# Shaping a minibinder against an AraC effector-binding domain

The target is an AraC effector-binding domain-containing protein from Paenibacillus.

Target sequence: MVKLRDLPELQVIGWTNVNASGEPYPNLWEFVFGELDIDAKFDSIPSKVQDSGCYLGLFQNRTSVPRLWEQAAWDHEFFLAVEVKQLDFIPEGLVQKTFPASAYAIFTANGVPHSAFQNTWNHIHNEWLPHSEYMFNPDGVFFIQYTENSGPDDERFEAHLCVPIKKK

Starting binder: EERRRRRRIILIILINFRIAALQFMLAALESSDDSDDDDEEERKEIEEILEKMSELFDKLFEAMKKGNEEEVKKILREMDEFLASR

Predicted starting complex, target first:
Amino acid sequence: MVKLRDLPELQVIGWTNVNASGEPYPNLWEFVFGELDIDAKFDSIPSKVQDSGCYLGLFQNRTSVPRLWEQAAWDHEFFLAVEVKQLDFIPEGLVQKTFPASAYAIFTANGVPHSAFQNTWNHIHNEWLPHSEYMFNPDGVFFIQYTENSGPDDERFEAHLCVPIKKK
Amino acid sequence: EERRRRRRIILIILINFRIAALQFMLAALESSDDSDDDDEEERKEIEEILEKMSELFDKLFEAMKKGNEEEVKKILREMDEFLASR
Repeated sequence: MVKLRDLPELQVIGWTNVNASGEPYPNLWEFVFGELDIDAKFDSIPSKVQDSGCYLGLFQNRTSVPRLWEQAAWDHEFFLAVEVKQLDFIPEGLVQKTFPASAYAIFTANGVPHSAFQNTWNHIHNEWLPHSEYMFNPDGVFFIQYTENSGPDDERFEAHLCVPIKKK
Repeated sequence: EERRRRRRIILIILINFRIAALQFMLAALESSDDSDDDDEEERKEIEEILEKMSELFDKLFEAMKKGNEEEVKKILREMDEFLASR
């Protein structure tokens, strides 16, 4: 089940798992919820497009992901963010990014998280995109939109995989 | 609690980043026409890590559903220890 949408320029404020010096992030989740306190920082941003509890996981135009044993390269892959209408305030430890307008193919992942994401991505990569009139648009950004239904609630887990596309 | 729910969503995002990275590496290796034995060994290594991380993600999701915060912490530690051993 795919929806096609033209999205305008995407403005986000978030945290990237990127280490400019190449040093590893020792304990990602303990840092994120402890020292960074990211959920409180997201809540402090008044210009969010979506209500609290809606997040984006953006993959910064990567078709090959670094090996886990190469920590510096590993840190360049992710941007955990919220979409904003304007860039009024950027909490300490977060950064802003913008991504160009693009057409998107949007797929809904349903069920339990690991298999929902895996099945949906496999469908996009192996079936839908190759047989479509579209190709991956490298000028856009692949991202997953997490919503109020992206928690561990039994019957309603869902998230949206947003693939930037252009005509072949 | 609303804060606890938001942190759980963020946790799902972070774990999915790690799993997605492994899936992208596999896709990159499969799209290569290279039949090098080093590529085969690398693919098996990535598949082994992905299998273990997916298993732990399932357990984590169930622990979050039950509100078992101690089990959540235990599983996250297990994930970190497993990745550090590779």

All structures and binding effects here are computed, and only experiments could confirm them.

## F17N+A21L+S54W

Binder F17 rests on target G57, F59 and F78, A21 has no steady partner, and S54 meets target H114. What happens if the first turns polar while the others grow?

Predicted affinity hardly moves, so the starting design remains the current lead. N17 keeps target F59 and F78, L21 reaches target F59 and H76, and W54 adds target F117. The added packing may offset the lost ring.

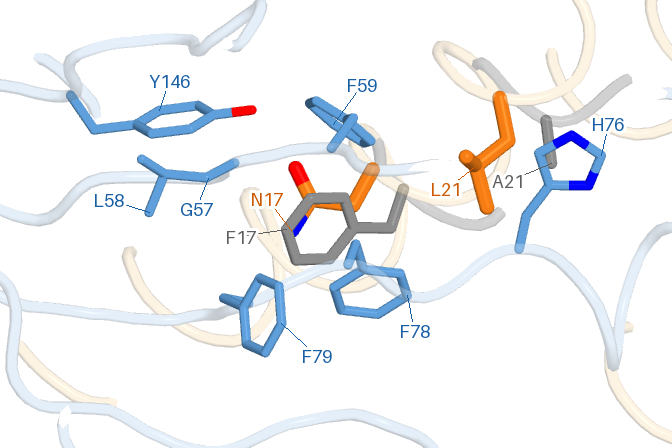
F17N+A21L near target F59, H76 and F78, with old side chains gray, new ones orange and target residues blue. Throughout, dashed lines are the polar contacts of just the one model drawn; the discussion ignores those that don't recur across predictions.

## R7A+I9A+F24I

Binder R7 pairs with target D37 and D39, I9 lies against target Y55, S150 and G151, and F24 against target F59, W121 and F142. Can all three shrink?

The variant is predicted to bind far more weakly and is dropped. The binder shifts, A7 retains only target F33, A9 loses target Y55, and I24 loses target F59. Giving up salt bridges and packing together probably explains the cost.

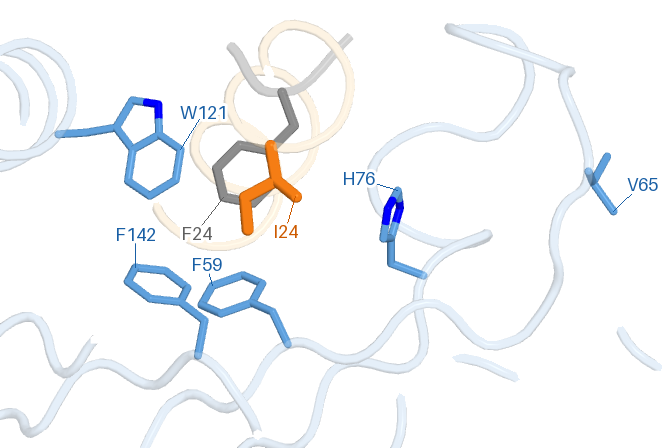
F24I beside target F59, W121 and F142.

## F24Y+M25N+E42D

What if binder F24, among those same target aromatics, gains a hydroxyl, while M25 and E42, both without steady contacts, shorten?

The modelled interaction is about as strong, and the current lead stands. Y24 moves to target H76 and hydrogen-bonds to target N61, perhaps compensating for its former packing. N25 and D42 only graze the target.

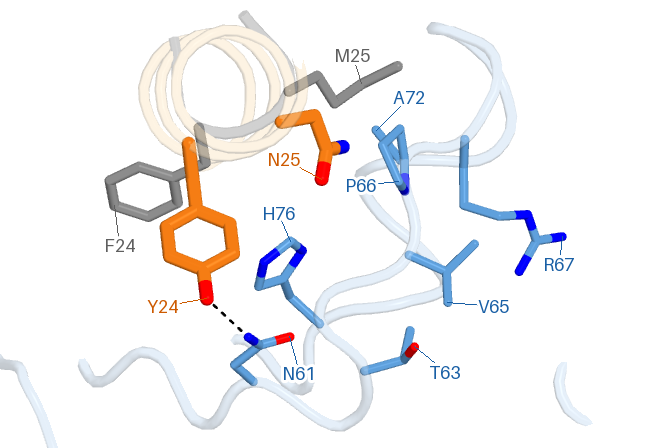
F24Y+M25N near target N61, A72 and H76.

## L22Q+L50N+K65E

Binder L22 and L50 have no lasting target contact, and K65 leans on target P152. Does it matter if the leucines become polar and the charge reverses?

Predicted affinity falls sharply, so none is kept. The pose changes and E65 leaves target P152. The leucines may support the binder's own fold, or the acidic target loop around D153 may repel glutamate.

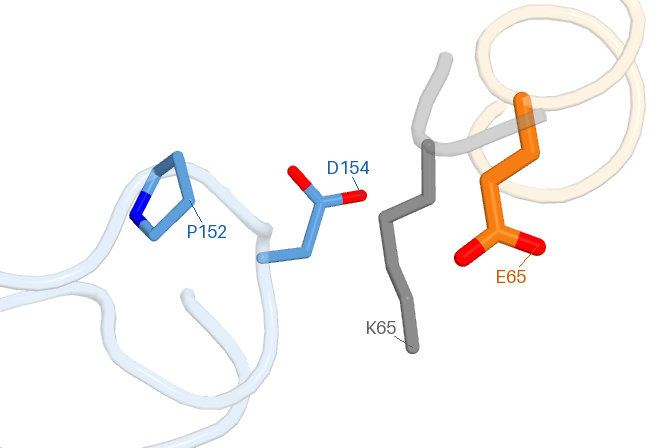
K65E with target P152 and D154.

## R5Y+I12P

Binder R5 bonds to the backbone of target E148 and pairs with target D153, while I12 touches target F157. How do tyrosine and proline fare here?

This pair is predicted to bind far worse and is discarded. The binder cannot be placed reliably, leaving its contacts unknown. Proline lacks the backbone hydrogen a helix needs, so it plausibly disrupts helix 1.

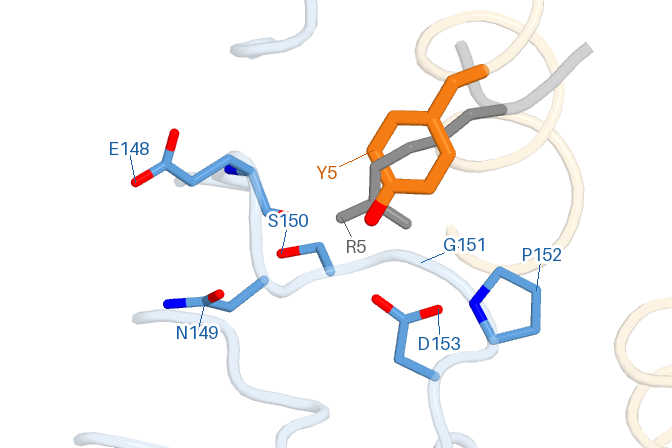
R5Y, overlaid on the earlier pose, near target E148 and D153.

## I9K+I10T+Q23F

Binder I9 and I10 share target Y55, I10 also meets target F33, I38 and D39, and Q23 touches target Q118. What follows from making the isoleucines polar and the glutamine aromatic?

The substitutions are predicted to destabilize the complex greatly and are left behind. No trustworthy pose emerges, but burying a charge and a hydroxyl against largely nonpolar surface is likely costly.

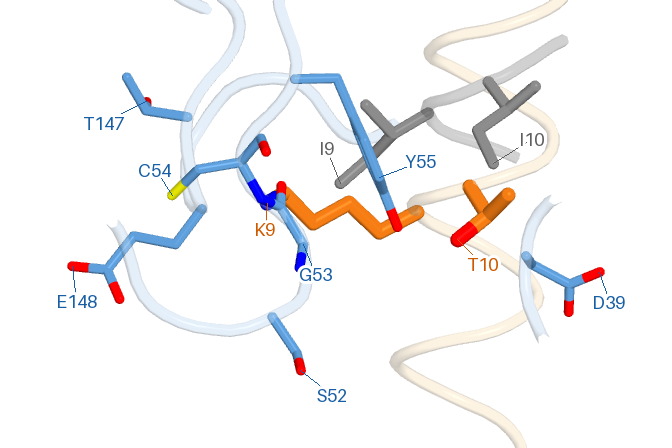
I9K+I10T, overlaid on the earlier pose, near target D39, Y55 and E148.

## R6K+I10L+Q23L

Binder R6 forms a salt bridge with target D43. What if it and I10, on target F33 and Y55, become close chemical relatives, while Q23, by target Q118, becomes leucine?

The modelled interaction gets much weaker, and the current lead stays. In a shifted pose, K6 pairs with target D37 instead, L10 holds only target F33, and L23 meets target W121. Side-chain shape seems to matter even when charge or greasiness is preserved.

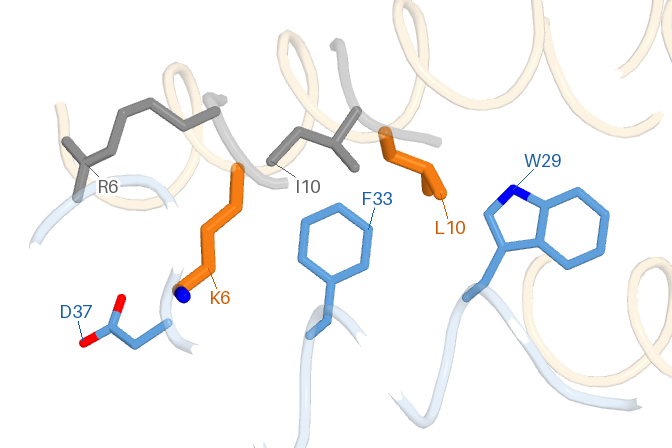
R6K+I10L near target W29, F33 and D37, with the old binder overlaid on the new pose.

## L76N+D80S

In binder helix 3, L76 rests against target W29 and D80 hydrogen-bonds to it. Are these contacts needed?

Predicted affinity is essentially level, and the pair is not adopted. N76 only brushes target W29, and S80 skims target Y25 and P26, suggesting that this edge contributes little.

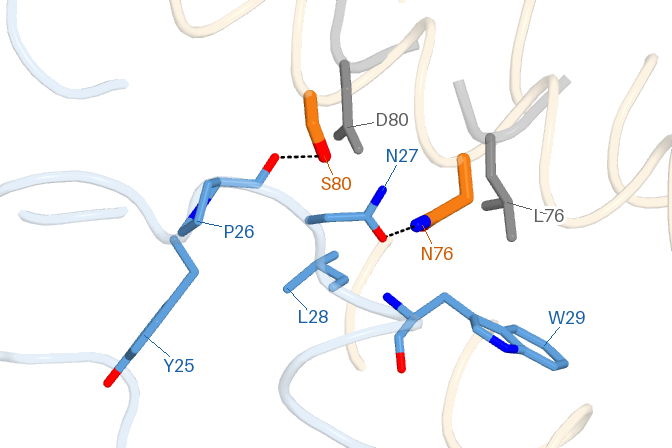
L76N+D80S near target Y25, P26 and W29.

## A21I+L22M

Neither A21 nor L22 of the binder steadily touches the target. What do isoleucine and methionine do there?

The variant is predicted to bind about as well, leaving the current lead in place. I21 reaches target A73, probably too small a contact to matter, and M22 finds no partner.

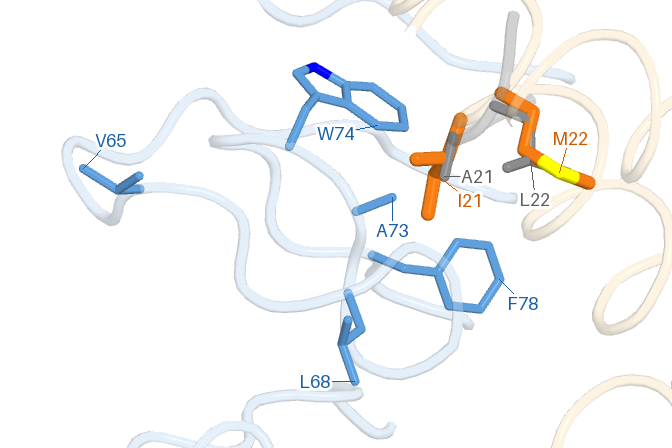
A21I+L22M near target L68, A73 and W74.

## I9S+I12T+L83F

Can small hydroxyl side chains replace binder I9, on target Y55, and I12, on target F157, if the unengaged L83 becomes aromatic?

Predicted affinity drops steeply, and the set is rejected. S9 loses target Y55, T12 moves to target P152, and F83 reaches target W74. That new contact apparently cannot replace nonpolar packing along helix 1.

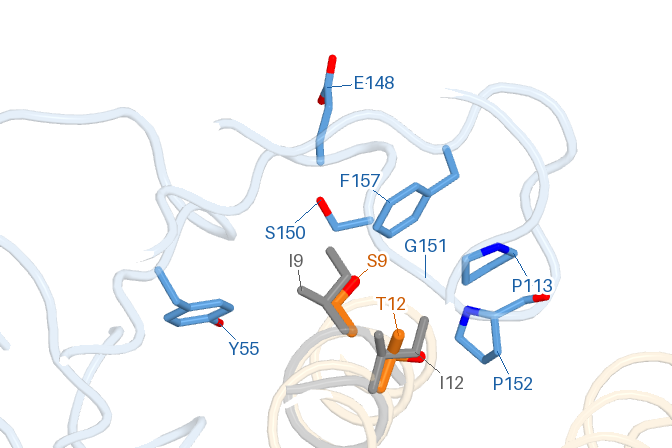
I9S+I12T near target Y55, P152 and F157.

## F24L+M25E+F61W

Binder F24 sits on target F59, W121 and F142, M25 has no regular partner, and F61 covers target V112, P113 and P152. What comes of removing one ring, adding an acid and enlarging the other ring?

Modelled binding changes little, so the current lead holds. L24 keeps only target W121, E25 touches target V65, and W61 extends to target G151 and F157. Losses and gains may cancel.

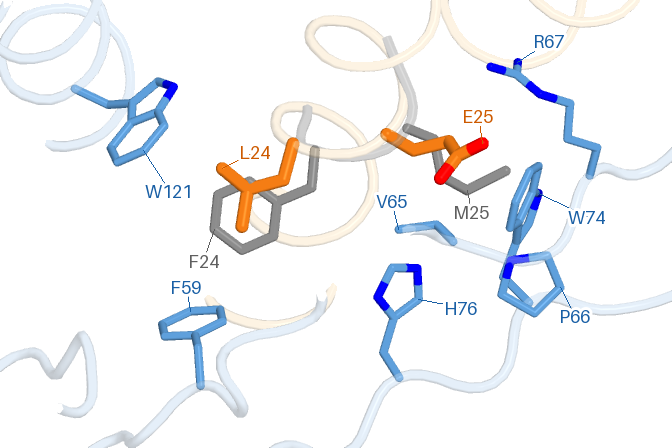
F24L+M25E near target F59, V65 and W121.

## I10Y+F61L

Is there room for tyrosine where binder I10 meets target F33, I38, D39 and Y55, while F61, on target V112, P113 and P152, becomes leucine?

Predicted affinity stays similar, and neither substitution is retained. Y10 adds target F42 and L80 and a hydrogen bond to target D39, while L61 loses target V112. The site appears to accept a ring, though binder R6 and R7 give up some packing.

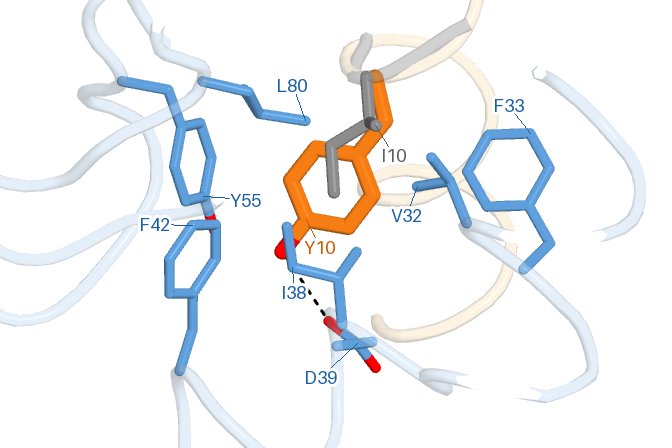
I10Y among target F33, D39, F42, Y55 and L80.

## I9V+N16K

Binder N16 touches target F117 and hydrogen-bonds to target Y146. What if it becomes lysine while I9, on target Y55, loses one carbon?

The design is predicted to bind worse and is set aside. V9 touches only target E148, K16 bonds to the backbone of target V112, and binder R5 loses its polar links. Valine may be too short for target Y55, although lysine could share the blame.

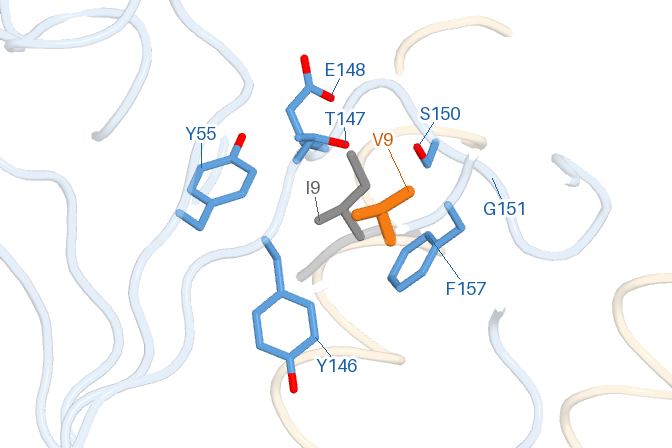
I9V near target Y55, Y146 and E148.

## R18E+A21E+A27I

Binder R18 grazes target L28, A21 lacks a partner, and A27 rests on target H125. How do two acids and an isoleucine affect things?

Predicted affinity rises, and this variant becomes the current lead. The contacts do not explain why: E18 still grazes target L28, E21 has no steady partner, and I27 only skims target W69, W121 and H125.

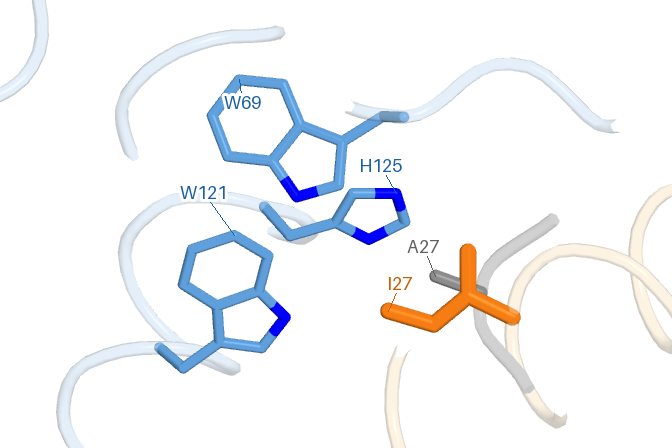
A27I near target W69, W121 and H125.

## F24L+S31Q

Binder F24 now touches target F59, H76 and W121, while S31 makes no steady contact. What do leucine and glutamine bring?

The pair is predicted to stabilize the complex and joins the current lead. The binder shifts, L24 lies against target F59, H76, F136 and F142, and Q31 meets target M135 and bonds to the backbone of target F136. F24L appeared earlier without a net gain, so the benefit may come from Q31 or from the changed surroundings.

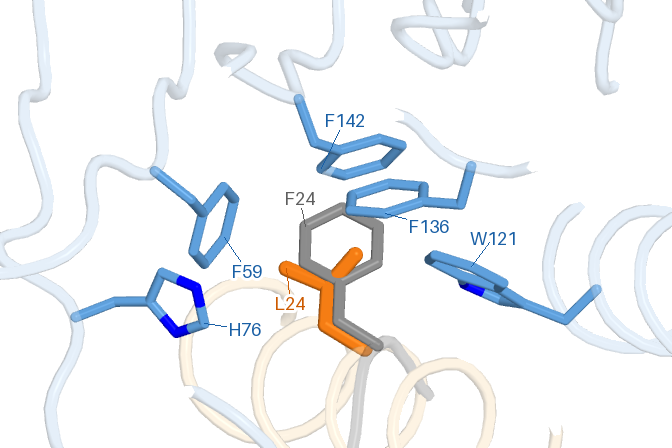
F24L near target F59, F136 and F142, with the old binder overlaid on the new pose.

## I9L+A28L+S54F

Binder I9 contacts target Y55 and S150, A28 is unengaged, and S54 brushes target H114 and Q118. What happens with two leucines and a phenylalanine?

The result is predicted to bind more tightly and takes over as the current lead. L9 keeps its partners and adds target Y146, binder L28 reaches target F136, and F54 covers target F117 and Q118. Broader nonpolar packing probably outweighs the lost hydrogen bond between binder N16 and target Y146, though no single substitution can take the credit.

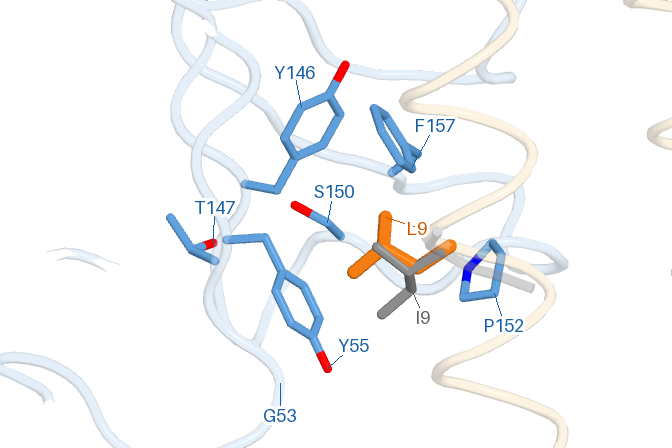
I9L beside target Y55, Y146 and S150.

## Q31L+F57Y+D58S

Binder Q31 bonds to the backbone of target F136, F57 lies on target P113, H114 and F117, and D58 touches target H114. What if the amide goes and the other two carry hydroxyls?

This step leaves predicted affinity about the same, and the current lead is unchanged. L31 keeps the packing without the bond, Y57 keeps its partners, and S58 hydrogen-bonds to target H114. One bond may substitute for the other, or neither may matter much.

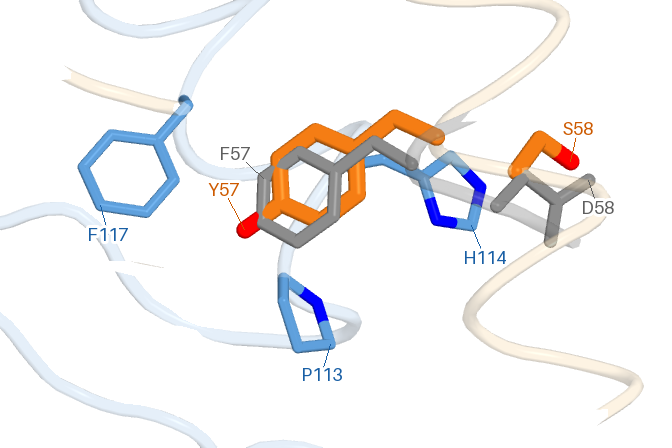
F57Y+D58S near target P113, H114 and F117.

## I9L+R18E+A21E+F24L+A27I+A28L+S31Q+S54F

The best design carries these substitutions and is predicted to bind far more tightly than the start, with a confidently modelled interface.

Final binder: EERRRRRRLILIILINFEIAELQLMLILLEQSDDSDDDDEEERKEIEEILEKMFELFDKLFEAMKKGNEEEVKKILREMDEFLASR

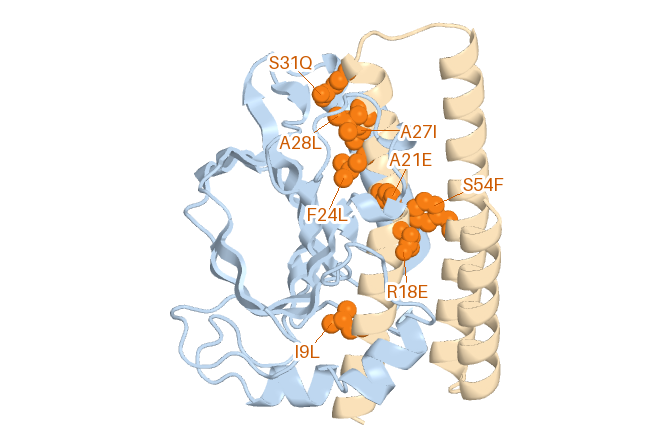
The final complex, with the target pale blue, the binder pale orange and the substituted side chains as orange spheres.

What, then, does this target want? The predictions favor a long first helix with arginines at binder positions 3, 6 and 7, facing target D37, D39 and D43. A nonpolar stripe follows: binder L9, I10, L11, I12, I13 and F17 cover a surface that includes target F33, Y55, F78, Y146 and F157. Position 9 seems to need leucine or isoleucine, while position 10 also accommodates tyrosine.

Farther along, the models favor aliphatic side chains at binder positions 24, 27 and 28, around target W121 and F136, with glutamine or leucine at 31. From helix 2, binder F54, F57 and F61 lay rings against target F117, P113 and P152, whereas the helix 3 contacts look dispensable.

The predictions argue against proline within helix 1, small or polar residues at binder positions 9, 10 and 12, and removing the early salt bridges. They also disfavor making binder L22 and L50 polar while placing an acid at 65. Because every step combines substitutions, these preferences for individual positions remain inferences.